# Editing an antibody Fv against a cytochrome c domain-containing protein

The target is a cytochrome c domain-containing protein from Campylobacterales: MMRFLLTCNVFLFLSFTPLLSEDFISKMEYAKMLYSNPRGIGCNKCHGEKAEGAIISKYISRGKEVTLSAPAITSVSKERFSQALTSQHKVMPTYFLTWQEIDSLYYYVSSEVKK

The starting Fv, with heavy (HC) and light (LC) chains each numbered sequentially, is: VH: EVQLQESGPSLVKPSQTLSLTCSVTGDSITGNYWSWIRKFPGNKLEYMGYIQYGRSNTYHPSLKSRISITRDTSKNQYYLQLNSVTTEDTATYYCARDGLDYWGQGTSVTVSS VL: DIVLTQSPATLSVTPGDSVSLSCRASQSVGPFLHWYQQKSHESPRLLIKYAKQLLSGIPSRFSGSGSGTDFTLSINSVETEDFGMYFCQQSYSNGLTFGGGTKLEIK

Predicted starting complex, target first:
Amino acid sequence: MMRFLLTCNVFLFLSFTPLLSEDFISKMEYAKMLYSNPRGIGCNKCHGEKAEGAIISKYISRGKEVTLSAPAITSVSKERFSQALTSQHKVMPTYFLTWQEIDSLYYYVSSEVKK
Amino acid sequence: EVQLQESGPSLVKPSQTLSLTCSVTGDSITGNYWSWIRKFPGNKLEYMGYIQYGRSNTYHPSLKSRISITRDTSKNQYYLQLNSVTTEDTATYYCARDGLDYWGQGTSVTVSS
Amino acid sequence: DIVLTQSPATLSVTPGDSVSLSCRASQSVGPFLHWYQQKSHESPRLLIKYAKQLLSGIPSRFSGSGSGTDFTLSINSVETEDFGMYFCQQSYSNGLTFGGGTKLEIK
């Protein structure tokens, strides 16, 4: 892209012809897609589009209103993030994710702090 | 509920292309990982690769030059093509969803002259 | 490659026996180890995910333990429907690998 000033160089350097021959997705774009679709209900459906936290539902239990919320996850450690995704919970699903996929998810949620 | 079913030839000659279809019912293939696994004689399982979001990946360098995983969302099917097969590719081939929680019944493929 | 070594290769038992199947990883995989059952002429069935989490519908006689490199699948009081192959599988890397399997057979 920014190398187009060097017209005498290797045109169509295959490492940078992404538009034509392969379905390349940036690391961040892949991480965002995985956040929305982690082989189950999207993380965004509960934690918000930018992992900022959200109210999941409000319901009546024994005559009292109960608010079910998902926390912001933009500032958790990678270790706590990974532990949460590999542990059983009552509300949050236990997904079948690889450590490398969890690492990608962490990349997404931790970069939303800068926004 | 979720069901996967493999289909394709049971006999393929060496150097030909093995082509298999996985038909999925009870779920849409657009949102999950959709995998191919094979079981060799002698009960060795090999994870071949997957397609997710229309993007495929395989983790075995020896397969990467020969394998293609594609899909047709209108038919809710995904496909395996394995080029230049040898007798070493004789196996039972499975399609599977996600974290391998749902598997097809498997299809036996023999590569023989 | 993360290699998973299962032992023993074959385990011959009588219904009612309790057994333990071993899976050892060539490197730490944390809790990213899963157990499958494959009966004759059937597809693999996921029994336990993340080393210890029993899937819904799997009998409570099955349990998993371990972390890191050494993992165990235990079956308390084997039943006749339990005979078949058992595989461990790691998901620490996206290059998923399976163990060589343990055959649980009737004595």
């Amino acid at each position: 892209m920014m190398r187009f000033l060097l017209t005498c160089n290797v045109f169509l350097f295959l490492s940078f012809t992404p538009l034509l021959s392969e379905d390349f997705i940036s690391k961040m774009e892949y991480a965002k897609m995985l956040y929305s679709n982690p082989r189950g209900i999207g993380c965004n459906k509960c934690h918000g589009e930018k992992a900022e936290g959200a109210i999941i539902s409000k319901y009546i239990s024994r005559g009292k209103e109960v608010t079910l919320s998902a926390p912001a996850i933009t500032s958790v450690s990678k270790e706590r993030f990974s532990q949460a995704l590999t542990s059983q919970h009552k509300v949050m699903p236990t997904y079948f994710l690889t450590w490398q996929e969890i690492d990608s998810l962490y990349y997404y949620v931790s970069s939303e702090v800068k926004k | 509920e979720v069901q996967l079913q493999e289909s394709g030839p049971s006999l393929v000659k060496p150097s030909q292309t093995l082509s298999l279809t996985c038909s999925v019912t009870g779920d849409s293939i657009t949102g999950n990982y959709w995998s191919w696994i094979r079981k060799f004689p002698g009960n060795k399982l090999e994870y071949m690769g997957y397609i997710q979001y229309g993007r495929s990946n395989t983790y075995h360098p020896s397969l990467k030059s020969r394998i293609s995983i594609t899909r047709d969302t209108s038919k809710n099917q995904y496909y395996l093509q394995l080029n230049s097969v040898t007798t070493e590719d004789t196996a039972t081939y499975y399609c599977a969803r996600d974290g391998l929680d749902y598997w097809g019944q498997g299809t036996s493929v023999t590569v023989s002259s | 490659d993360i290699v998973l070594t299962q032992s023993p290769a074959t385990l011959s038992v009588t219904p009612g026996d309790s057994v333990s199947l071993s899976c050892r990883a060539s490197q730490s995989v944390g809790p990213f180890l899963h157990w499958y059952q494959q009966k004759s002429h059937e597809s693999p069935r996921l029994l336990i995910k993340y080393a210890k989490q029993l899937l819904s519908g799997i009998p409570s006689r099955f349990s998993g333990s371990g972390s890191g490199t050494d993992f165990t699948l235990s079956i308390n009081s084997v039943e006749t429907e339990d005979f078949g192959m058992y595989f461990c599988q790691q998901s620490y890397s996206n290059g998923l690998t399976f163990g060589g399997g343990t055959k649980l057979e009737i004595k």

All structures here are computed, and every effect on binding is a prediction rather than a measurement.

## Trial 1: HC Y53L and LC Y92F

HC Y53 rests against target M33 and N37 and hydrogen-bonds to their backbone, while LC Y92 lies against target W99. When HC Y53L and LC Y92F are introduced, the predicted complex is weaker. The variant cannot be placed reliably, so its contacts are unknown, although leucine could not reproduce tyrosine's side-chain hydrogen bonds. The starting design remains the template.

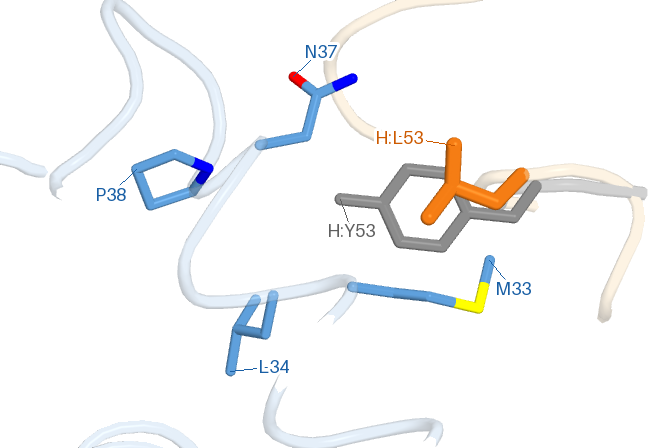
HC Y53L, overlaid on the template's pose, with the old side chain gray, the new one orange and target M33, L34, N37 and P38 blue. Throughout, dashed lines are the polar contacts of just the one model drawn; the text counts only contacts that most of the models share.

## Trial 2: HC Y53M and LC F32T

HC Y53 touches target M33 and N37, and LC F32 sits among target T86, T98, W99 and I102. Changing them to methionine and threonine, respectively, leaves predicted affinity about the same.

HC M53 only grazes target N37, and LC T32 keeps just target W99. The binder shifts: LC N94 loses its contacts, while LC P31, Y92 and S93 gain new ones with target W99 or Q100. These gains may offset the losses. Neither edit is kept.

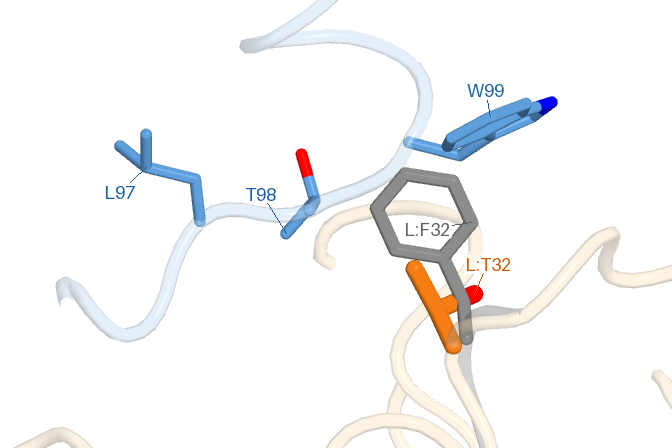
LC F32T near target L97, T98 and W99, with the old binder overlaid on the new pose.

## Trial 3: HC D101E and LC Y92R

HC D101, in CDR-H3, has no stable contact with the target, and LC Y92, in CDR-L3, leans on target W99. After HC D101E and LC Y92R, the binder is predicted to hold the target far more tightly than the template does.

HC E101, one methylene longer, reaches target F96, and LC R92 preserves the contact with target W99. Elsewhere, HC Q52 and Y53 settle against target Y30 and HC R71 forms a salt bridge with target D23, though some earlier contacts disappear. Glutamate's reach and arginine's ability to lie along an aromatic ring may both help, but their shares cannot be separated. This variant becomes the template.

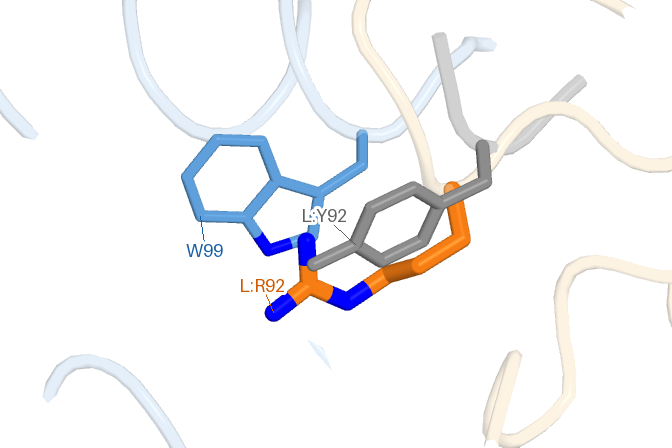
LC Y92R beside target W99.

## Trial 4: LC K49F and LC R92L

The framework residue LC K49 hydrogen-bonds to the backbone of target Y95 and touches target F96, while LC R92 meets target W99. When LC K49F and R92L are introduced, the modelled complex is much weaker, and the edits are dropped. No dependable pose emerges. Phenylalanine cannot donate lysine's hydrogen bond, and both edits remove a positive charge, so either could be responsible.

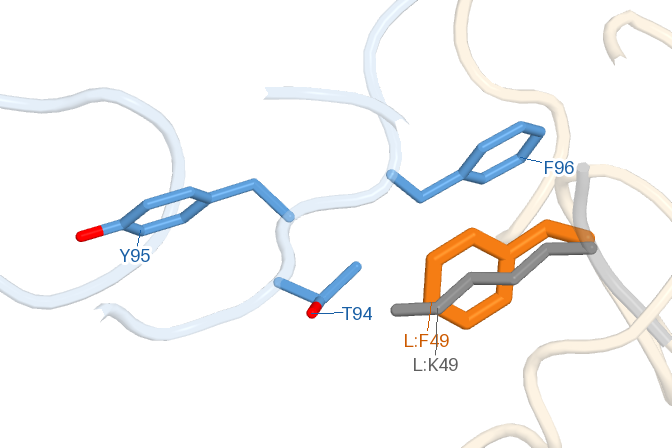
LC K49F with target T94, Y95 and F96.

## Trial 5: HC Y53K and LC N94T

In this template, HC Y53 nestles against target I25, Y30 and M33, and LC N94 hydrogen-bonds to target Q100. The effect of HC Y53K with LC N94T is to lower predicted affinity.

HC K53 retains only target M33, LC T94 touches target Q100 without the hydrogen bond, and the HC R71 salt bridge is lost. Lysine probably covers this largely nonpolar patch less well than a ring does. The template stands.

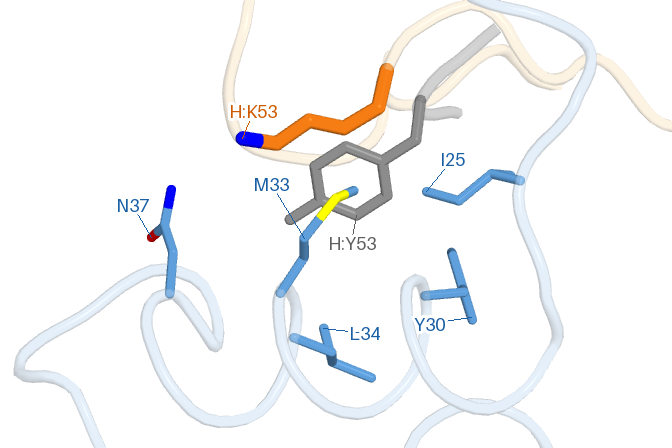
HC Y53K among target I25, Y30, M33, L34 and N37.

## Trial 6: HC R55I and LC R92A

HC R55, in CDR-H2, only brushes target D23, F24 and I25, whereas LC R92 rests on target W99. After HC R55I and LC R92A, the binder is expected to hold on far more loosely than the template, which is retained. The pose is too uncertain to explain why, though alanine would offer the tryptophan much less surface.

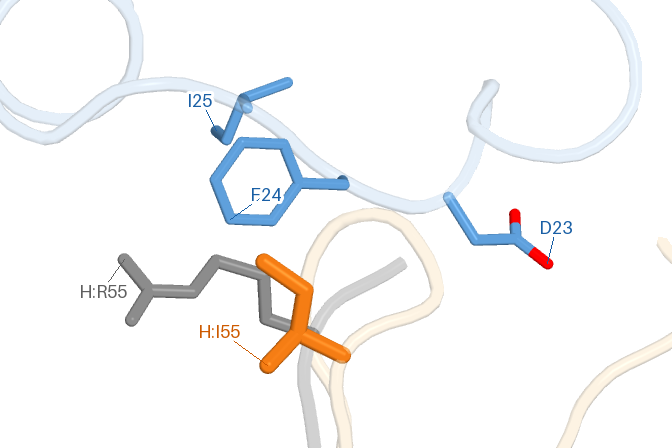
HC R55I, overlaid on the template's pose, near target D23, F24 and I25.

## Trial 7: LC P31I and LC S93D

LC P31 contacts target T86, and LC S93 makes a backbone hydrogen bond to target Q100. With LC P31I and S93D in place, the computed complex is much weaker.

LC I31 still meets target T86, but LC D93 merely skims target T98 and Q100. The HC R71 salt bridge and the bond from LC K49 to target Y95 also go. An acid may be unwelcome here, or CDR-L1 may need proline's rigidity. Both edits are discarded.

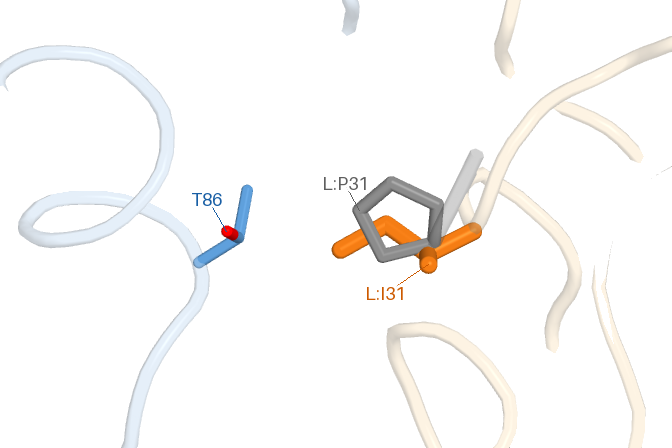
LC P31I beside target T86.

## Trial 8: LC F32I and LC S93E

LC F32 spans target T86, T98, W99 and I102, and LC S93 bonds to target Q100. Together, LC F32I and S93E sharply lower predicted affinity, so the template is unchanged.

There is no trustworthy pose to inspect. Losing the ring is tolerated in trial 2, on another template, whereas both variants with an acid at LC 93 fare badly. That casts suspicion on the charge without isolating it.

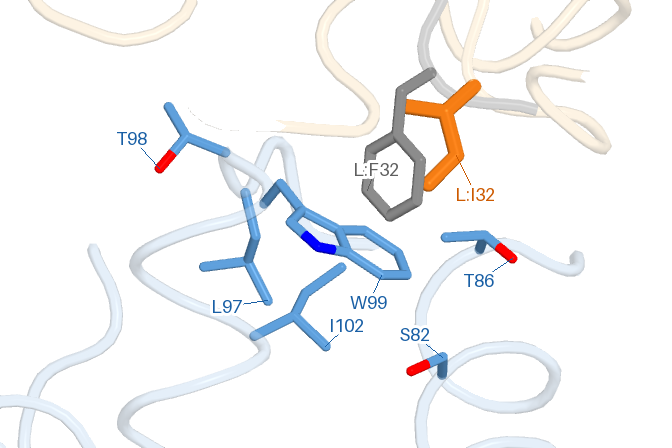
LC F32I with target S82, T86, L97, T98, W99 and I102.

## Trial 9: HC Y33F and LC R92D

HC Y33, in CDR-H1, lightly touches target Y30 and E101, while LC R92 lies on target W99. After HC Y33F and LC R92D, the binder's predicted grip is far looser than the template's.

HC F33 packs against target E101, but LC D92 hardly reaches target W99 or Q100. A short carboxylate is plausibly a poor partner for the indole ring, although the missing HC hydroxyl may also matter. Neither edit carries forward.

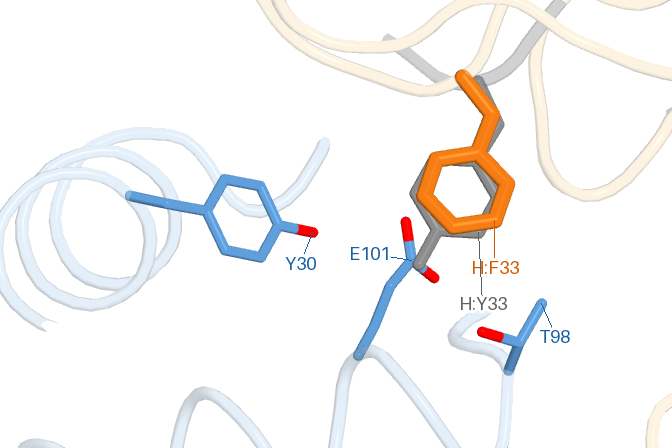
HC Y33F near target Y30, T98 and E101.

## Trial 10: HC Y53N and LC R92N

HC Y53 covers target I25, Y30 and M33, and LC R92 adjoins target W99. When asparagine is introduced at both positions, the predicted complex is much weaker. Modelling yields no reliable arrangement, but small polar side chains would presumably cover both surfaces poorly. The template stays.

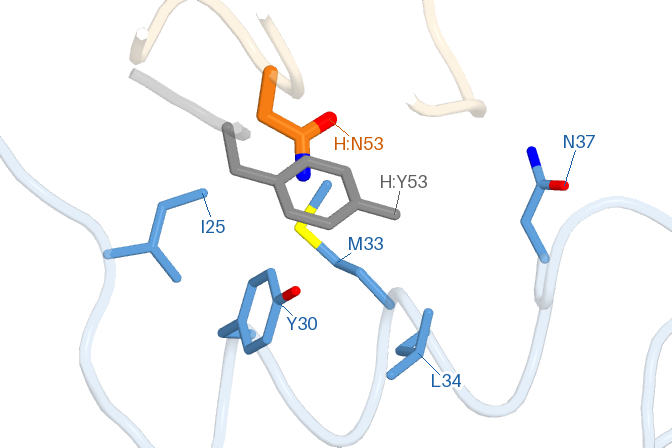
HC Y53N among target I25, Y30, M33, L34 and N37.

## Trial 11: HC D98G and HC L100G

In CDR-H3, HC D98 lies against target R39 and forms a salt bridge with it, while HC L100 grazes target F96. Replacing both with glycine raises predicted affinity.

HC G98 makes no lasting contact, and HC G100 stays marginal. However, HC Y33 gains target T98, HC R55 gains target Y30, and HC G54 forms a backbone-to-backbone hydrogen bond with target I25. HC Y53 leaves target Y30, and the HC R71 salt bridge opens. Target R39 still has an acidic partner in HC E101. A less bulky, more flexible loop may let the neighbouring loops settle better. The variant becomes the template.

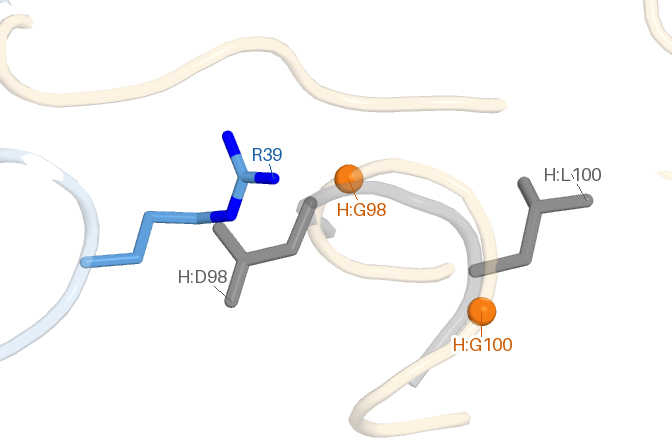
HC D98G and L100G with target R39.

## Trial 12: HC Q52F and LC N94Y

HC Q52 hydrogen-bonds to target Y30, and LC N94 now scarcely meets target Q100. After HC Q52F and LC N94Y, the binder is predicted to hold on more loosely than the template does.

HC F52 makes only glancing contact with target Y30, while LC Y94 rests on target Q100. The added packing apparently fails to repay the lost hydrogen bond, and the edits are set aside.

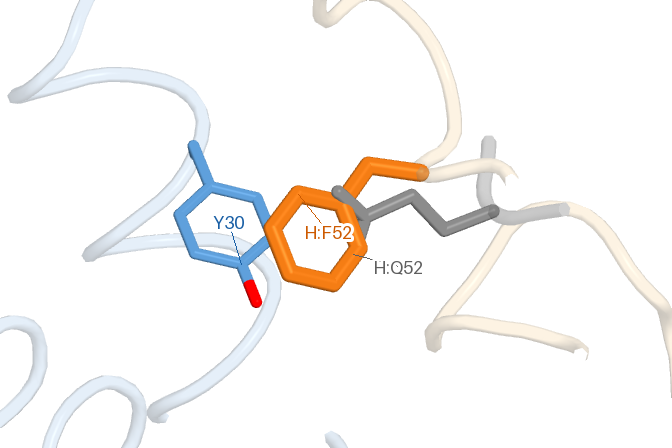
HC Q52F beside target Y30.

## Trial 13: HC Y53E and HC G99D

HC Y53 contacts target I25 and M33, and HC G99 brushes target F96. When HC Y53E and G99D are introduced, the modelled complex is far weaker.

HC E53 keeps only target M33, and HC D99 presses against target F96. LC N94 gains packing with target Q100, but HC R97 leaves target R39. Placing carboxylates against nonpolar side chains probably carries a desolvation cost. The template is retained.

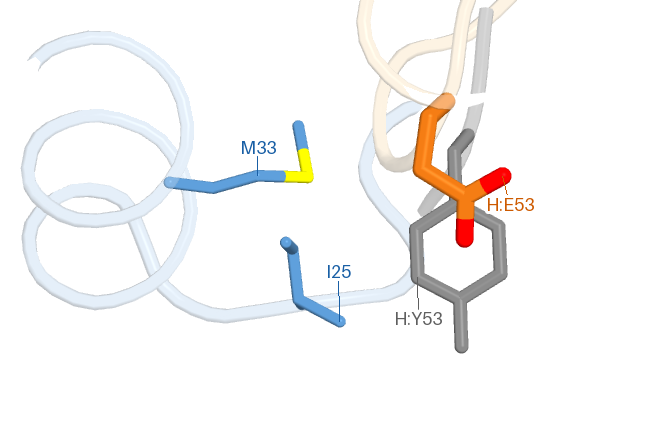
HC Y53E with target I25 and M33.

## Trial 14: HC G54E and LC S91P

HC G54 and LC S91 make backbone-to-backbone hydrogen bonds with target I25 and W99, respectively, and the serine also touches target T98. The combination of HC G54E and LC S91P greatly lowers predicted affinity.

LC P91 preserves both contacts, but HC E54 loses its hydrogen bond. HC Y53 trades target M33 for Y30, HC R55 leaves target Y30, and LC F32 leaves target T98. This suggests that CDR-H2 relies on glycine's backbone freedom, though the proline may contribute. Neither edit is kept.

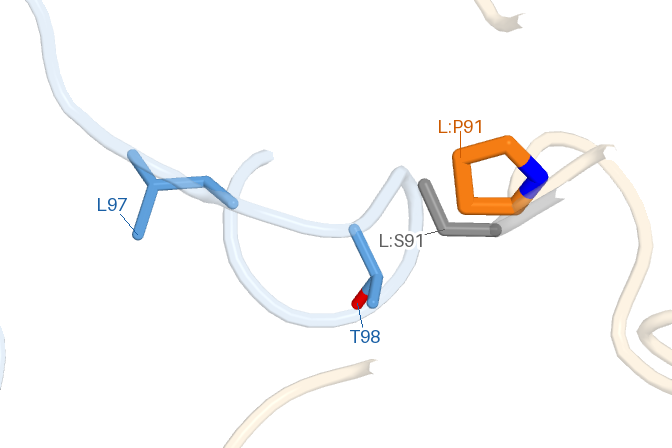
LC S91P near target L97 and T98.

## Trial 15: HC Y33W and LC L96I

HC Y33 lies against target R39, T98 and E101, while LC L96 just reaches target T98. After HC Y33W and LC L96I, the binder is expected to hold on about as tightly as the template does.

HC W33 keeps target T98 and E101, and LC I96 remains peripheral. HC Y53 replaces HC R55 against target Y30, and the HC G54 hydrogen bond disappears, so that bond alone seems dispensable. The template stands.

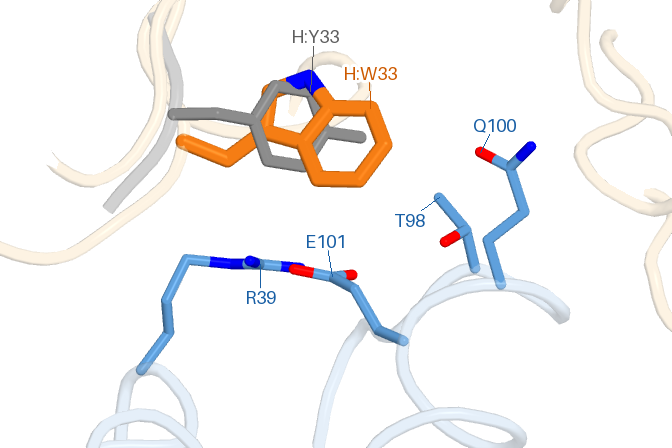
HC Y33W with target R39, T98, Q100 and E101.

## The design with HC D98G, L100G, D101E and LC Y92R

The best design combines the edits of trials 3 and 11. Its interface is modelled with confidence, and it is predicted to bind far better than the start: VH: EVQLQESGPSLVKPSQTLSLTCSVTGDSITGNYWSWIRKFPGNKLEYMGYIQYGRSNTYHPSLKSRISITRDTSKNQYYLQLNSVTTEDTATYYCARGGGEYWGQGTSVTVSS VL: DIVLTQSPATLSVTPGDSVSLSCRASQSVGPFLHWYQQKSHESPRLLIKYAKQLLSGIPSRFSGSGSGTDFTLSINSVETEDFGMYFCQQSRSNGLTFGGGTKLEIK

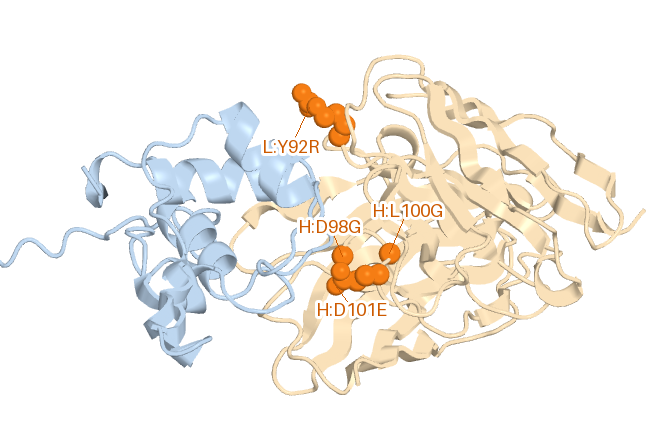
The final complex, with the target pale blue, the binder pale orange and side chains that differ from the start as orange spheres.

## What this target wants from a binder

The predictions favor close coverage of target F96 and W99. LC H34, L46, K49 and Y50 surround F96 together with HC E101, whose long acidic side chain also pairs with target R39. W99 is held by the ring of LC F32, the backbone of LC S91 and arginine at LC 92. Every variant that gives up this arginine fares far worse, although each carries a second edit.

Around target I25, Y30 and M33, the models prefer a hydrogen-bonding side chain at HC 52, tyrosine at HC 53 and glycine at HC 54, with methionine at HC 53 tolerated in a shifted pose. Tyrosine or tryptophan serves at HC 33, and paired glycines at HC 98 and 100 are favored even at the cost of the original salt bridge.

The predictions argue against acids at HC 53, 54 and 99 or LC 92 and 93, and against exchanging the hydrogen bonds of HC Q52 or LC K49 for phenylalanine. Because the edits all come in pairs, each preference for a single position remains an inference.